A phenylalanine on a target helix, with acidic residues just before it in the chain and a run of largely nonpolar surface after it, marked one end of the site. The target was a bacterial YCII-related domain-containing protein, and the binder was a 79-residue minibinder that met it mainly with three strands. All structures and binding effects described here came from computation, with nothing measured.

Target sequence: MPQYLIHFNQQWVGDHDEAWFASRVAPSVAVMREMQEHGVLVYAGGLVEELEEAASADARSGEVVVTDGPFTQTQEWLGGLTIIDVPDDESARRWAGKVAEGCGWPQEVRRFTSGSMQELVGGESTGSSG

Starting binder: GLKIFGAEAEILKVEYNEDDKSAYIELRLDIPLKDKFITPIATEPKIEDGYLHIFLAIVYKNKKGRYAMSLNYYKYKLN

Predicted complex (target, then binder):
């Protein structure tokens, strides 16, 4: 079954007050629970907000160089993602719509190339490390 | 692990009670002393097929003083 990446850039979250974010908790959890109940939820997690906390690695010179910070300074960057296992694009788009409705900010949905992406992500992982 | 403003969310302990199908979950949240944090909002965990499923949503104040939310799904195998 194909896998899809539902993701958002940190900048799409927008600026809201405490009460607004508190109101998004229950619907966001409900969407993740619904995905799990349908057997489609593979992974969901956020990334550290600050792009400057990333590291980059480059071996094109013939040597591996690891450098603090992002490889490219950008105006938008990945904030979080949800990976789902669903039959087709139509199903993936419906789930992406539910995620966007639940969390309250836009989502993009993109299909993984053919293959066992869940095996590449390490299937029994118990969350992300910070 | 969820990272919040230089803080991390980490599952420290899971104790499953098979008799009433309940779980005790202990989390560590590292909270920067100089920032005001909102109380994290705990999830409703689910036990299914020998796994504990944790749906975590955390509302926090980021380093820029703006509110944000992080969403995580954890799948923890029960022994």
């Amino acid at each position: 079954m194909p896998q899809y990446l539902i993701h958002f850039n940190q900048q799409w979250v927008g600026d809201h007050d405490e009460a607004w974010f508190a109101s998004r908790v229950a619907p966001s959890v409900a969407v993740m629970r619904e995905m799990q109940e349908h057997g489609v939820l593979v992974y969901a997690g956020g990334l550290v907000e600050e792009l400057e906390e990333a590291a980059s690695a480059d071996a094109r010179s013939g040597e591996v160089v690891v450098t603090d910070g992002p490889f490219t300074q950008t105006q938008e960057w990945l904030g979080g993602l949800t990976i789902i296992d669903v039959p087709d694009d139509e199903s993936a788009r419906r789930w992406a719509g539910k995620v966007a409705e639940g969390c309250g900010w836009p989502q993009e949905v993109r299909r993984f190339t053919s293959g066992s992406m869940q095996e590449l992500v390490g299937g029994e992982s118990t969350g992300s490390s910070g | 692990g969820l990272k919040i403003f230089g803080a991390e969310a980490e599952i420290l302990k899971v104790e499953y009670n098979e008799d009433d199908k309940s779980a005790y979950i202990e989390l560590r949240l590292d909270i920067p002393l100089k920032d005001k944090f909102i109380t994290p909002i705990a999830t409703e965990p689910k036990i299914e097929d020998g796994y504990l499923h944790i749906f975590l949503a955390i509302v926090y104040k980021n380093k820029k003083g703006r509110y944000a939310m992080s969403l995580n799904y954890y799948k923890y195998k029960l022994n």

That phenylalanine, target F21, lay against binder V59, Y67 and M69. Farther along, binder F55 and L71 covered target M32, and binder Y73 paired its backbone with target A44. Salt bridges and hydrogen bonds lined the rim.

The first variant combined I41V, A57F and V59I. Binder I41 had rested on target V25, A57 had grazed target V25 and V29, and V59 had lain against target F21. With these swaps applied, predicted binding went down. The new phenylalanine reached target V25, S28 and V29, V41 kept target V25, and I59 added target A22, but binder K46 and E48 lost their hydrogen bonds to target Q36. The large ring may have propped the sheet away from the helix, though it was not tested alone.

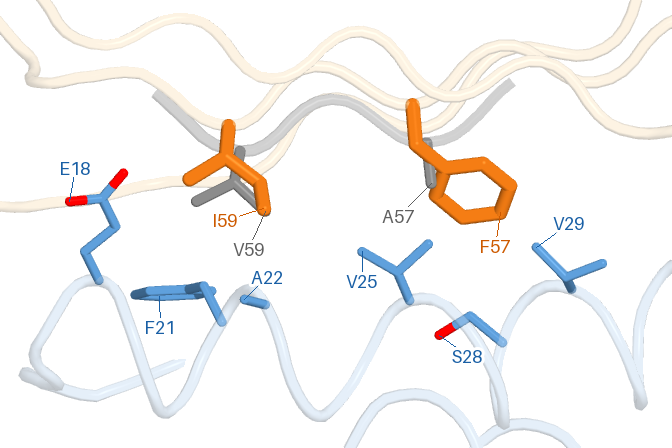
V59I and A57F beside target F21, A22, V25, S28 and V29, with old side chains in gray, new ones in orange and target residues in blue. Here and below, any dashes link polar atoms that lie close in one sampled model; the text follows the consensus of the predictions, so the two can differ.

Next, I38V shortened a binder strand residue that leaned on target E18. In the model, this appeared to leave binding unaffected. Valine still reached E18, so the extra methyl group probably did little. The starting sequence remained the working design.

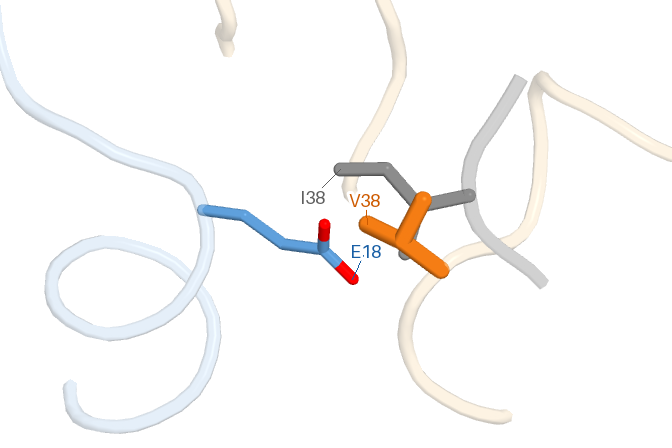
I38V beside target E18.

K46L replaced a binder lysine that hydrogen-bonded to target Q36 and formed a salt bridge with target E37. The computed interface became neither stronger nor weaker, and the swap was not kept. Leucine only brushed target R33 and Q36, while binder Y67 gained a hydrogen bond to target E18. Either the lysine's bonds were worth little, as is common near solvent, or the new bond offset them.

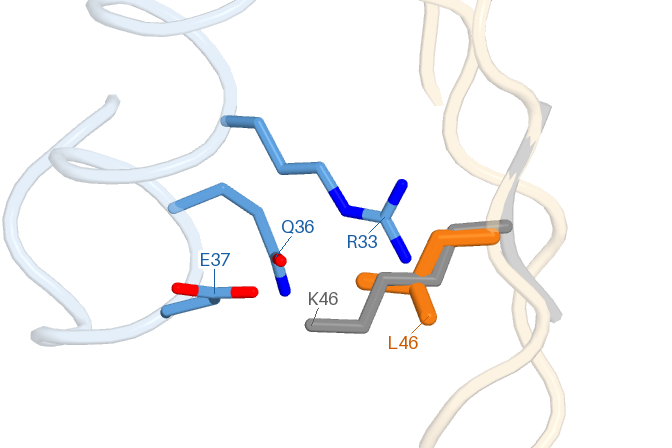
K46L with target R33, Q36 and E37.

Another variant joined I38V to K46Q and H53D. The isoleucine had touched target E18, the lysine Q36 and E37, and the histidine Q36. Together the swaps were predicted to make the design bind worse. Binder V38 lost steady contact, Q46 moved onto target R33, and D53 hydrogen-bonded to target Q36 while binder E48 stopped doing so. Removing a positive charge and adding a negative one near target E37 may have been unfavorable in combination.

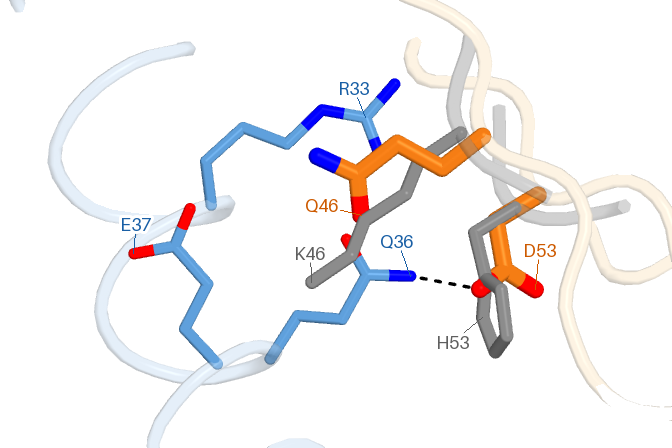
K46Q and H53D with target R33, Q36 and E37.

H53Q, R66N and Y67I came together. Binder H53 had sat against target Q36, R66 had paired with target D15, and Y67 had covered target D17, E18 and F21. The binder was expected to bind far less tightly. It could not be placed reliably, so there were no new contacts to read. Losing both the charge pair and the broad ring near F21 was a plausible cause.

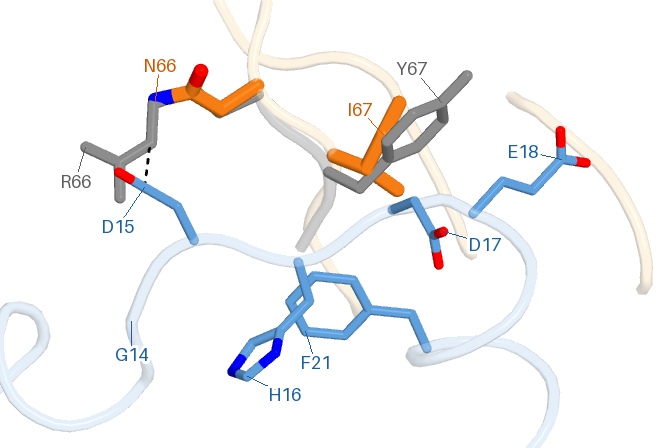
Y67I and R66N with target D15, D17, E18 and F21.

A57F and V59I were then tried with G1M. Binder G1 had made no lasting contact, while A57 had skimmed target V25 and V29, and V59 had touched target F21. Predicted binding fell, and no dependable binding geometry emerged. The swaps shared with the first variant were the natural suspects.

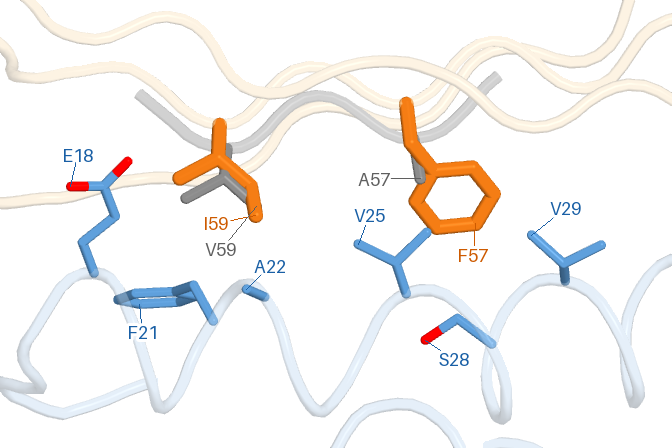
V59I and A57F near target F21, A22, V25 and V29.

The next variant carried P40R, E48D and N62D. Binder P40 had no steady partner, E48 hydrogen-bonded to target Q36, and N62 did the same with target E49. As modeled, the set appeared to enhance binding, and all three swaps entered the working design. R40 formed a salt bridge with target E18 and lay against target A22, while D48 kept the Q36 bond. Elsewhere, binder K36 paired with target E50, and binder L71 made a backbone hydrogen bond to target G46. The arginine looked the likeliest contributor, since D62 put a negative charge beside target E49, but no swap was isolated.

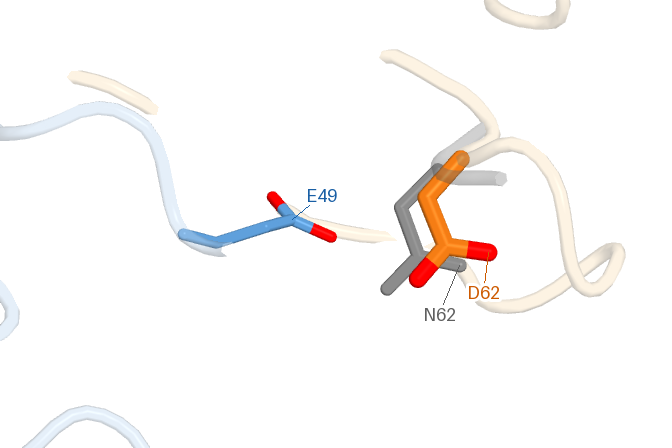
N62D beside target E49.

On that background came R40I, F55I and Y73F. The arginine had bridged to target E18, the phenylalanine had covered target M32, R33 and Q36, and the tyrosine had met target Q36, L41 and A44. The predicted interface became much weaker, and the binder shifted on the target. I40 held no steady contact, I55 touched target V29 and R33, and F73 moved to target M32 without the backbone bond to A44. Disturbing both ends of the interface at once probably unseated the sheet.

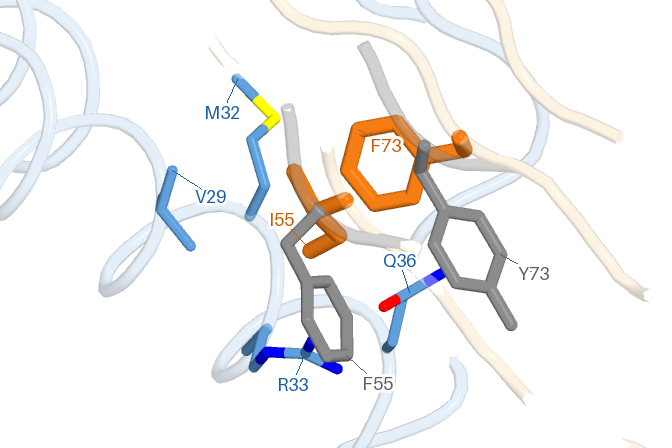
Y73F and F55I with target V29, M32, R33 and Q36, the old binder laid onto the new pose.

H53L, Y60T and Y67N altered the binder histidine on target Q36, the tyrosine bonded to target E49, and the tyrosine over target D17, E18 and F21. By the calculation, they made the design bind worse. L53 still touched Q36, but T60 fell out of contact. N67 stayed on E18 and F21 and bonded to the backbone of target H16, while binder K61 replaced R40 in the salt bridge to E18. The small polar side chains perhaps could not replace the surface of the rings.

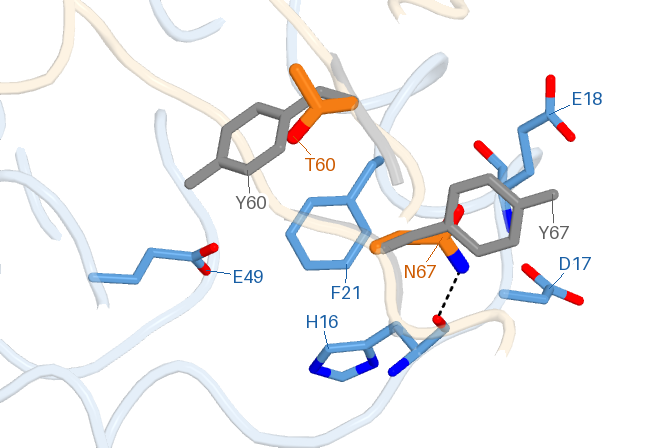
Y67N and Y60T with target H16, E18, F21 and E49.

Then came H53F, V59E and N72L. Binder H53 had contacted target Q36, V59 had faced target F21, and N72 had lightly touched target M32 and A44 to G46. Binding was expected to be much looser, and the model found no convincing placement. A carboxylate against F21 and near target E18 seemed the most likely trouble, although the other swaps could not be cleared.

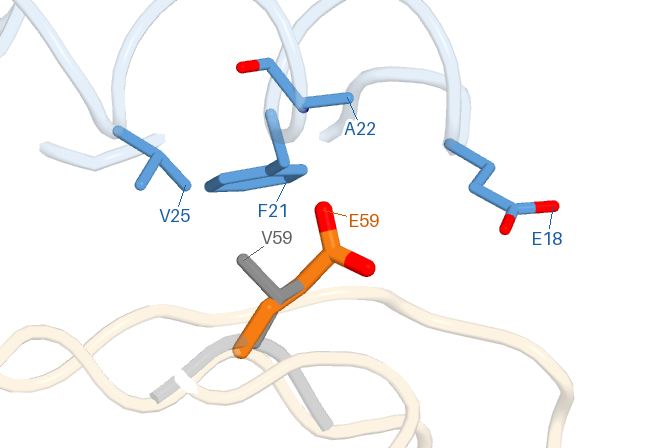
V59E with target E18, F21, A22 and V25.

N72I changed only that binder asparagine, with its glancing contacts to target M32 and the A44 to G46 strand. Predicted binding went up sharply, and the swap joined the working design. The direct contacts did not explain this, since isoleucine only grazed M32 and A44. Elsewhere, binder Y24 settled on target A26 and V29, while binder L71 lost its backbone bond to target G46. Beta-branched residues favor strands, so isoleucine may have steadied this one and adjusted how the sheet sat.

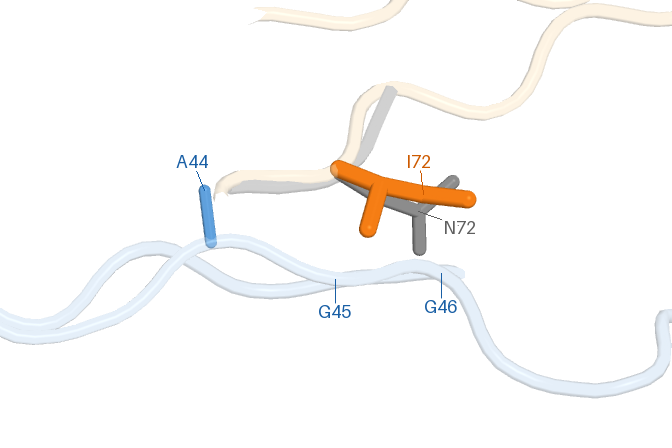
N72I beside target A44, G45 and G46.

F55L, L56K and Y60K followed. Binder F55 had covered target M32, R33, Q36 and L41, its neighbor L56 had scarcely reached M32, and Y60 had bonded to target E49. In the model, they appeared to impair binding severely, leaving no trustworthy complex. The smaller residue at 55 may have underfilled its patch, and lysine at 56 may have disturbed the binder's own packing.

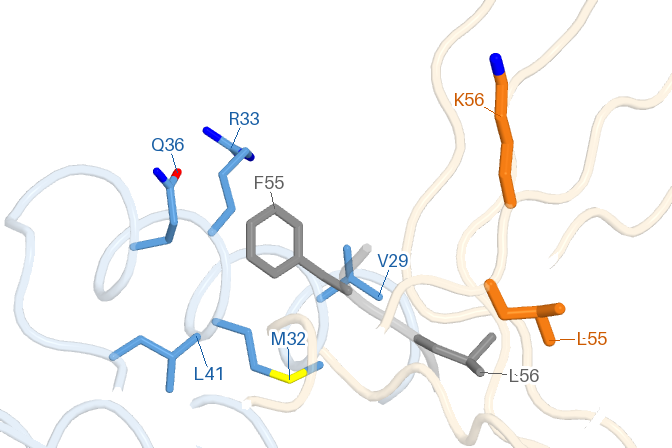
F55L and L56K with target M32, R33, Q36 and L41, the variant laid onto the earlier design's pose.

E44Y replaced the binder glutamate that formed a salt bridge with target R33. Under this swap, the computed interface became far weaker. Tyrosine turned to target V25 and V29, and binder Y24 lost its hold on target A26 and V29. The added nonpolar contact apparently could not repay the loss of the charge pair and the Y24 packing.

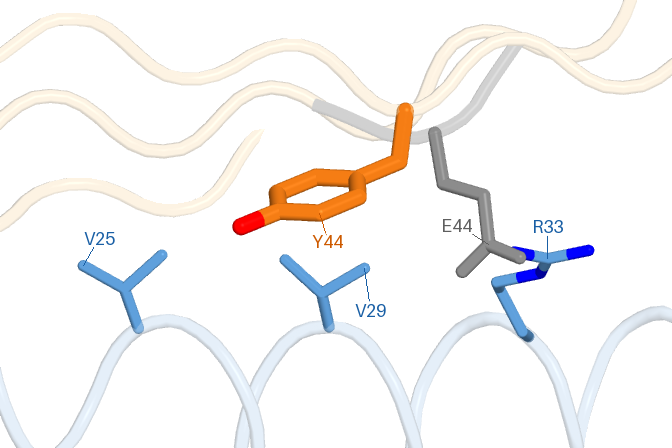
E44Y with target V25, V29 and R33.

A68S added a hydroxyl to a binder alanine that lay just within reach of target F21 and E49. This was predicted to make the design bind worse. Serine gained a hydrogen bond to target Q10, while binder F55 lost contact with target L41. Stripping water from the hydroxyl may have cost more than the new bond returned.

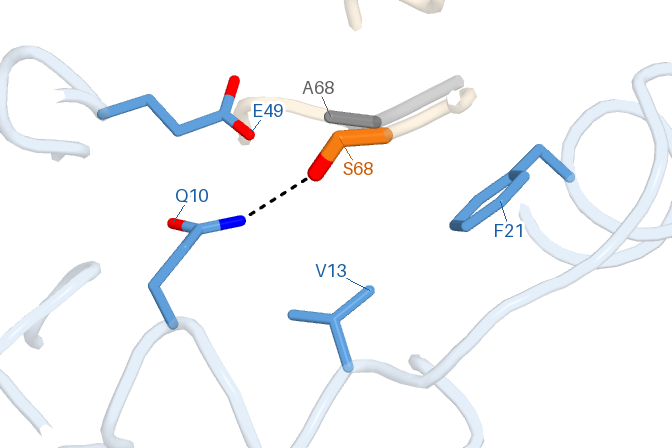
A68S with target Q10, V13, F21 and E49.

K46R exchanged the binder lysine that engaged target Q36 and E37 for another positive residue. The binder was expected to bind far less tightly. Arginine kept both the hydrogen bond and the salt bridge, so local contacts offered no explanation, but binder Y24 again left target A26 and V29. Since leucine had been tolerated here on an earlier background, the cause may have been the larger head group altering the fit.

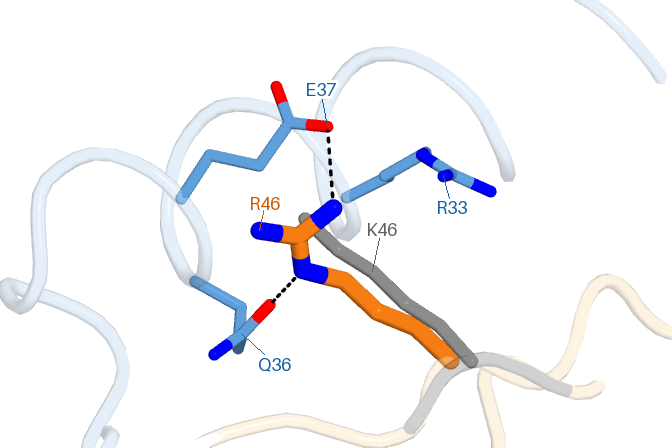
K46R with target R33, Q36 and E37.

R40D, Y67R and L71N were applied together. Binder R40 had paired with target E18, Y67 had covered target D17, E18 and F21, and L71 had rested on target S28 and M32 with a backbone bond to target G45. Predicted binding dropped steeply. D40 lost the salt bridge, R67 kept the tyrosine's neighbors, and N71 hydrogen-bonded to S28 while retaining M32 and G45. Binder Y24 again lost its contacts. Charge reversal near E18 and a polar group on M32 could each have contributed.

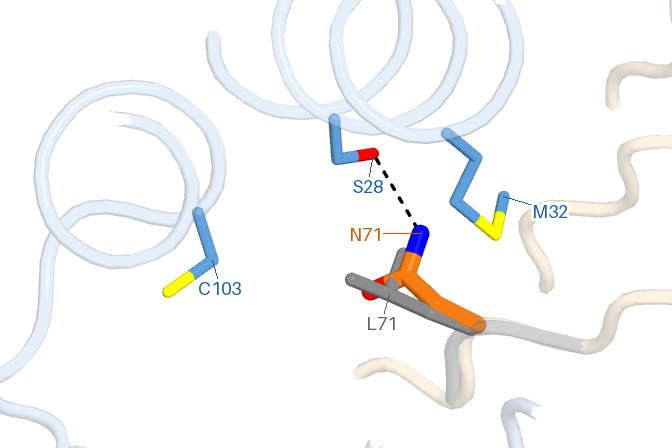
L71N with target S28, M32 and C103.

V59I, by itself, enlarged the binder valine lying against target E18 and F21. Modeled binding appeared essentially unchanged, and the swap was not kept. Isoleucine touched target F21, A22 and V25, so the position seemed to accept either branched side chain. That pointed toward A57F in the earlier losses, although the background had since changed.

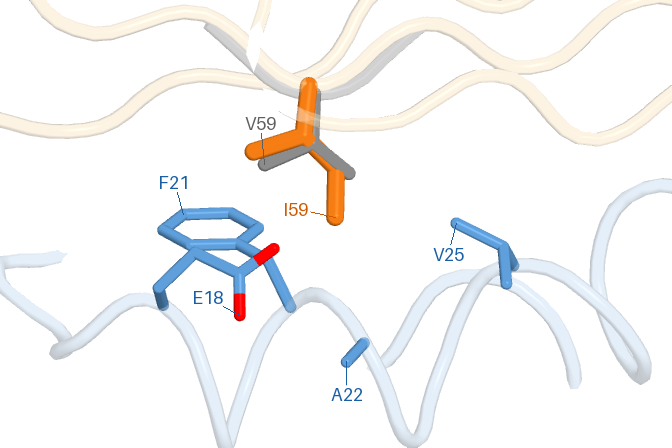
V59I with target E18, F21, A22 and V25.

The best design overall carried P40R, E48D, N62D and N72I. It was predicted to bind far better than the start, with a confidently modeled interface.

Final binder: GLKIFGAEAEILKVEYNEDDKSAYIELRLDIPLKDKFITRIATEPKIDDGYLHIFLAIVYKDKKGRYAMSLIYYKYKLN

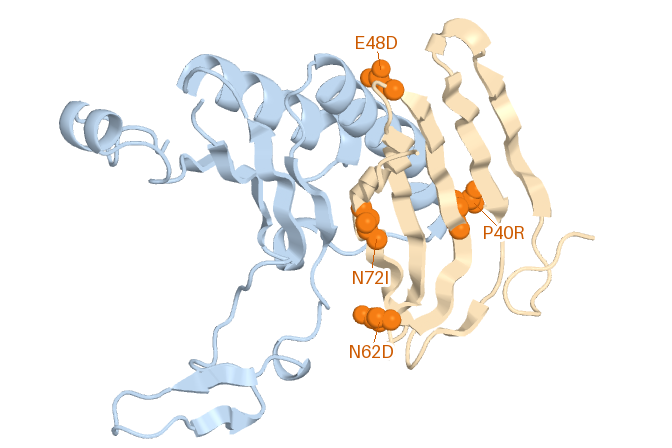
The whole final complex, with the target in pale blue, the binder in pale orange and side chains that differ from the start as orange spheres.

For this target, the predictions favored a sheet with a nonpolar center laid along the helical surface from F21 to Q36. Target F21 was best served by binder Y67, M69 and a valine or isoleucine at 59, and target V25 by a small residue at 57. Binder F55 and L71 covered target M32, while the backbones of L71 and Y73 bonded to target G45 and A44. Isoleucine at 72, between them, was the only gain traced to a single swap. Most preferences in the center rested on contacts and combined swaps, and were less certain.

At the rim, the predictions favored complementary charges, most clearly binder E44 against target R33 and probably binder R40 against target E18, along with a hydrogen bond from binder Y60 to target E49. They disfavored tyrosine at 44, arginine at 46 and serine at 68. Less directly, they argued against bulk at 57, charged or polar residues in the nonpolar center, and removal of the rings at 55, 60 and 67. Several large losses also coincided with binder Y24 leaving target A26 and V29, suggesting that a new contact was worth little if it disturbed the seating of the sheet.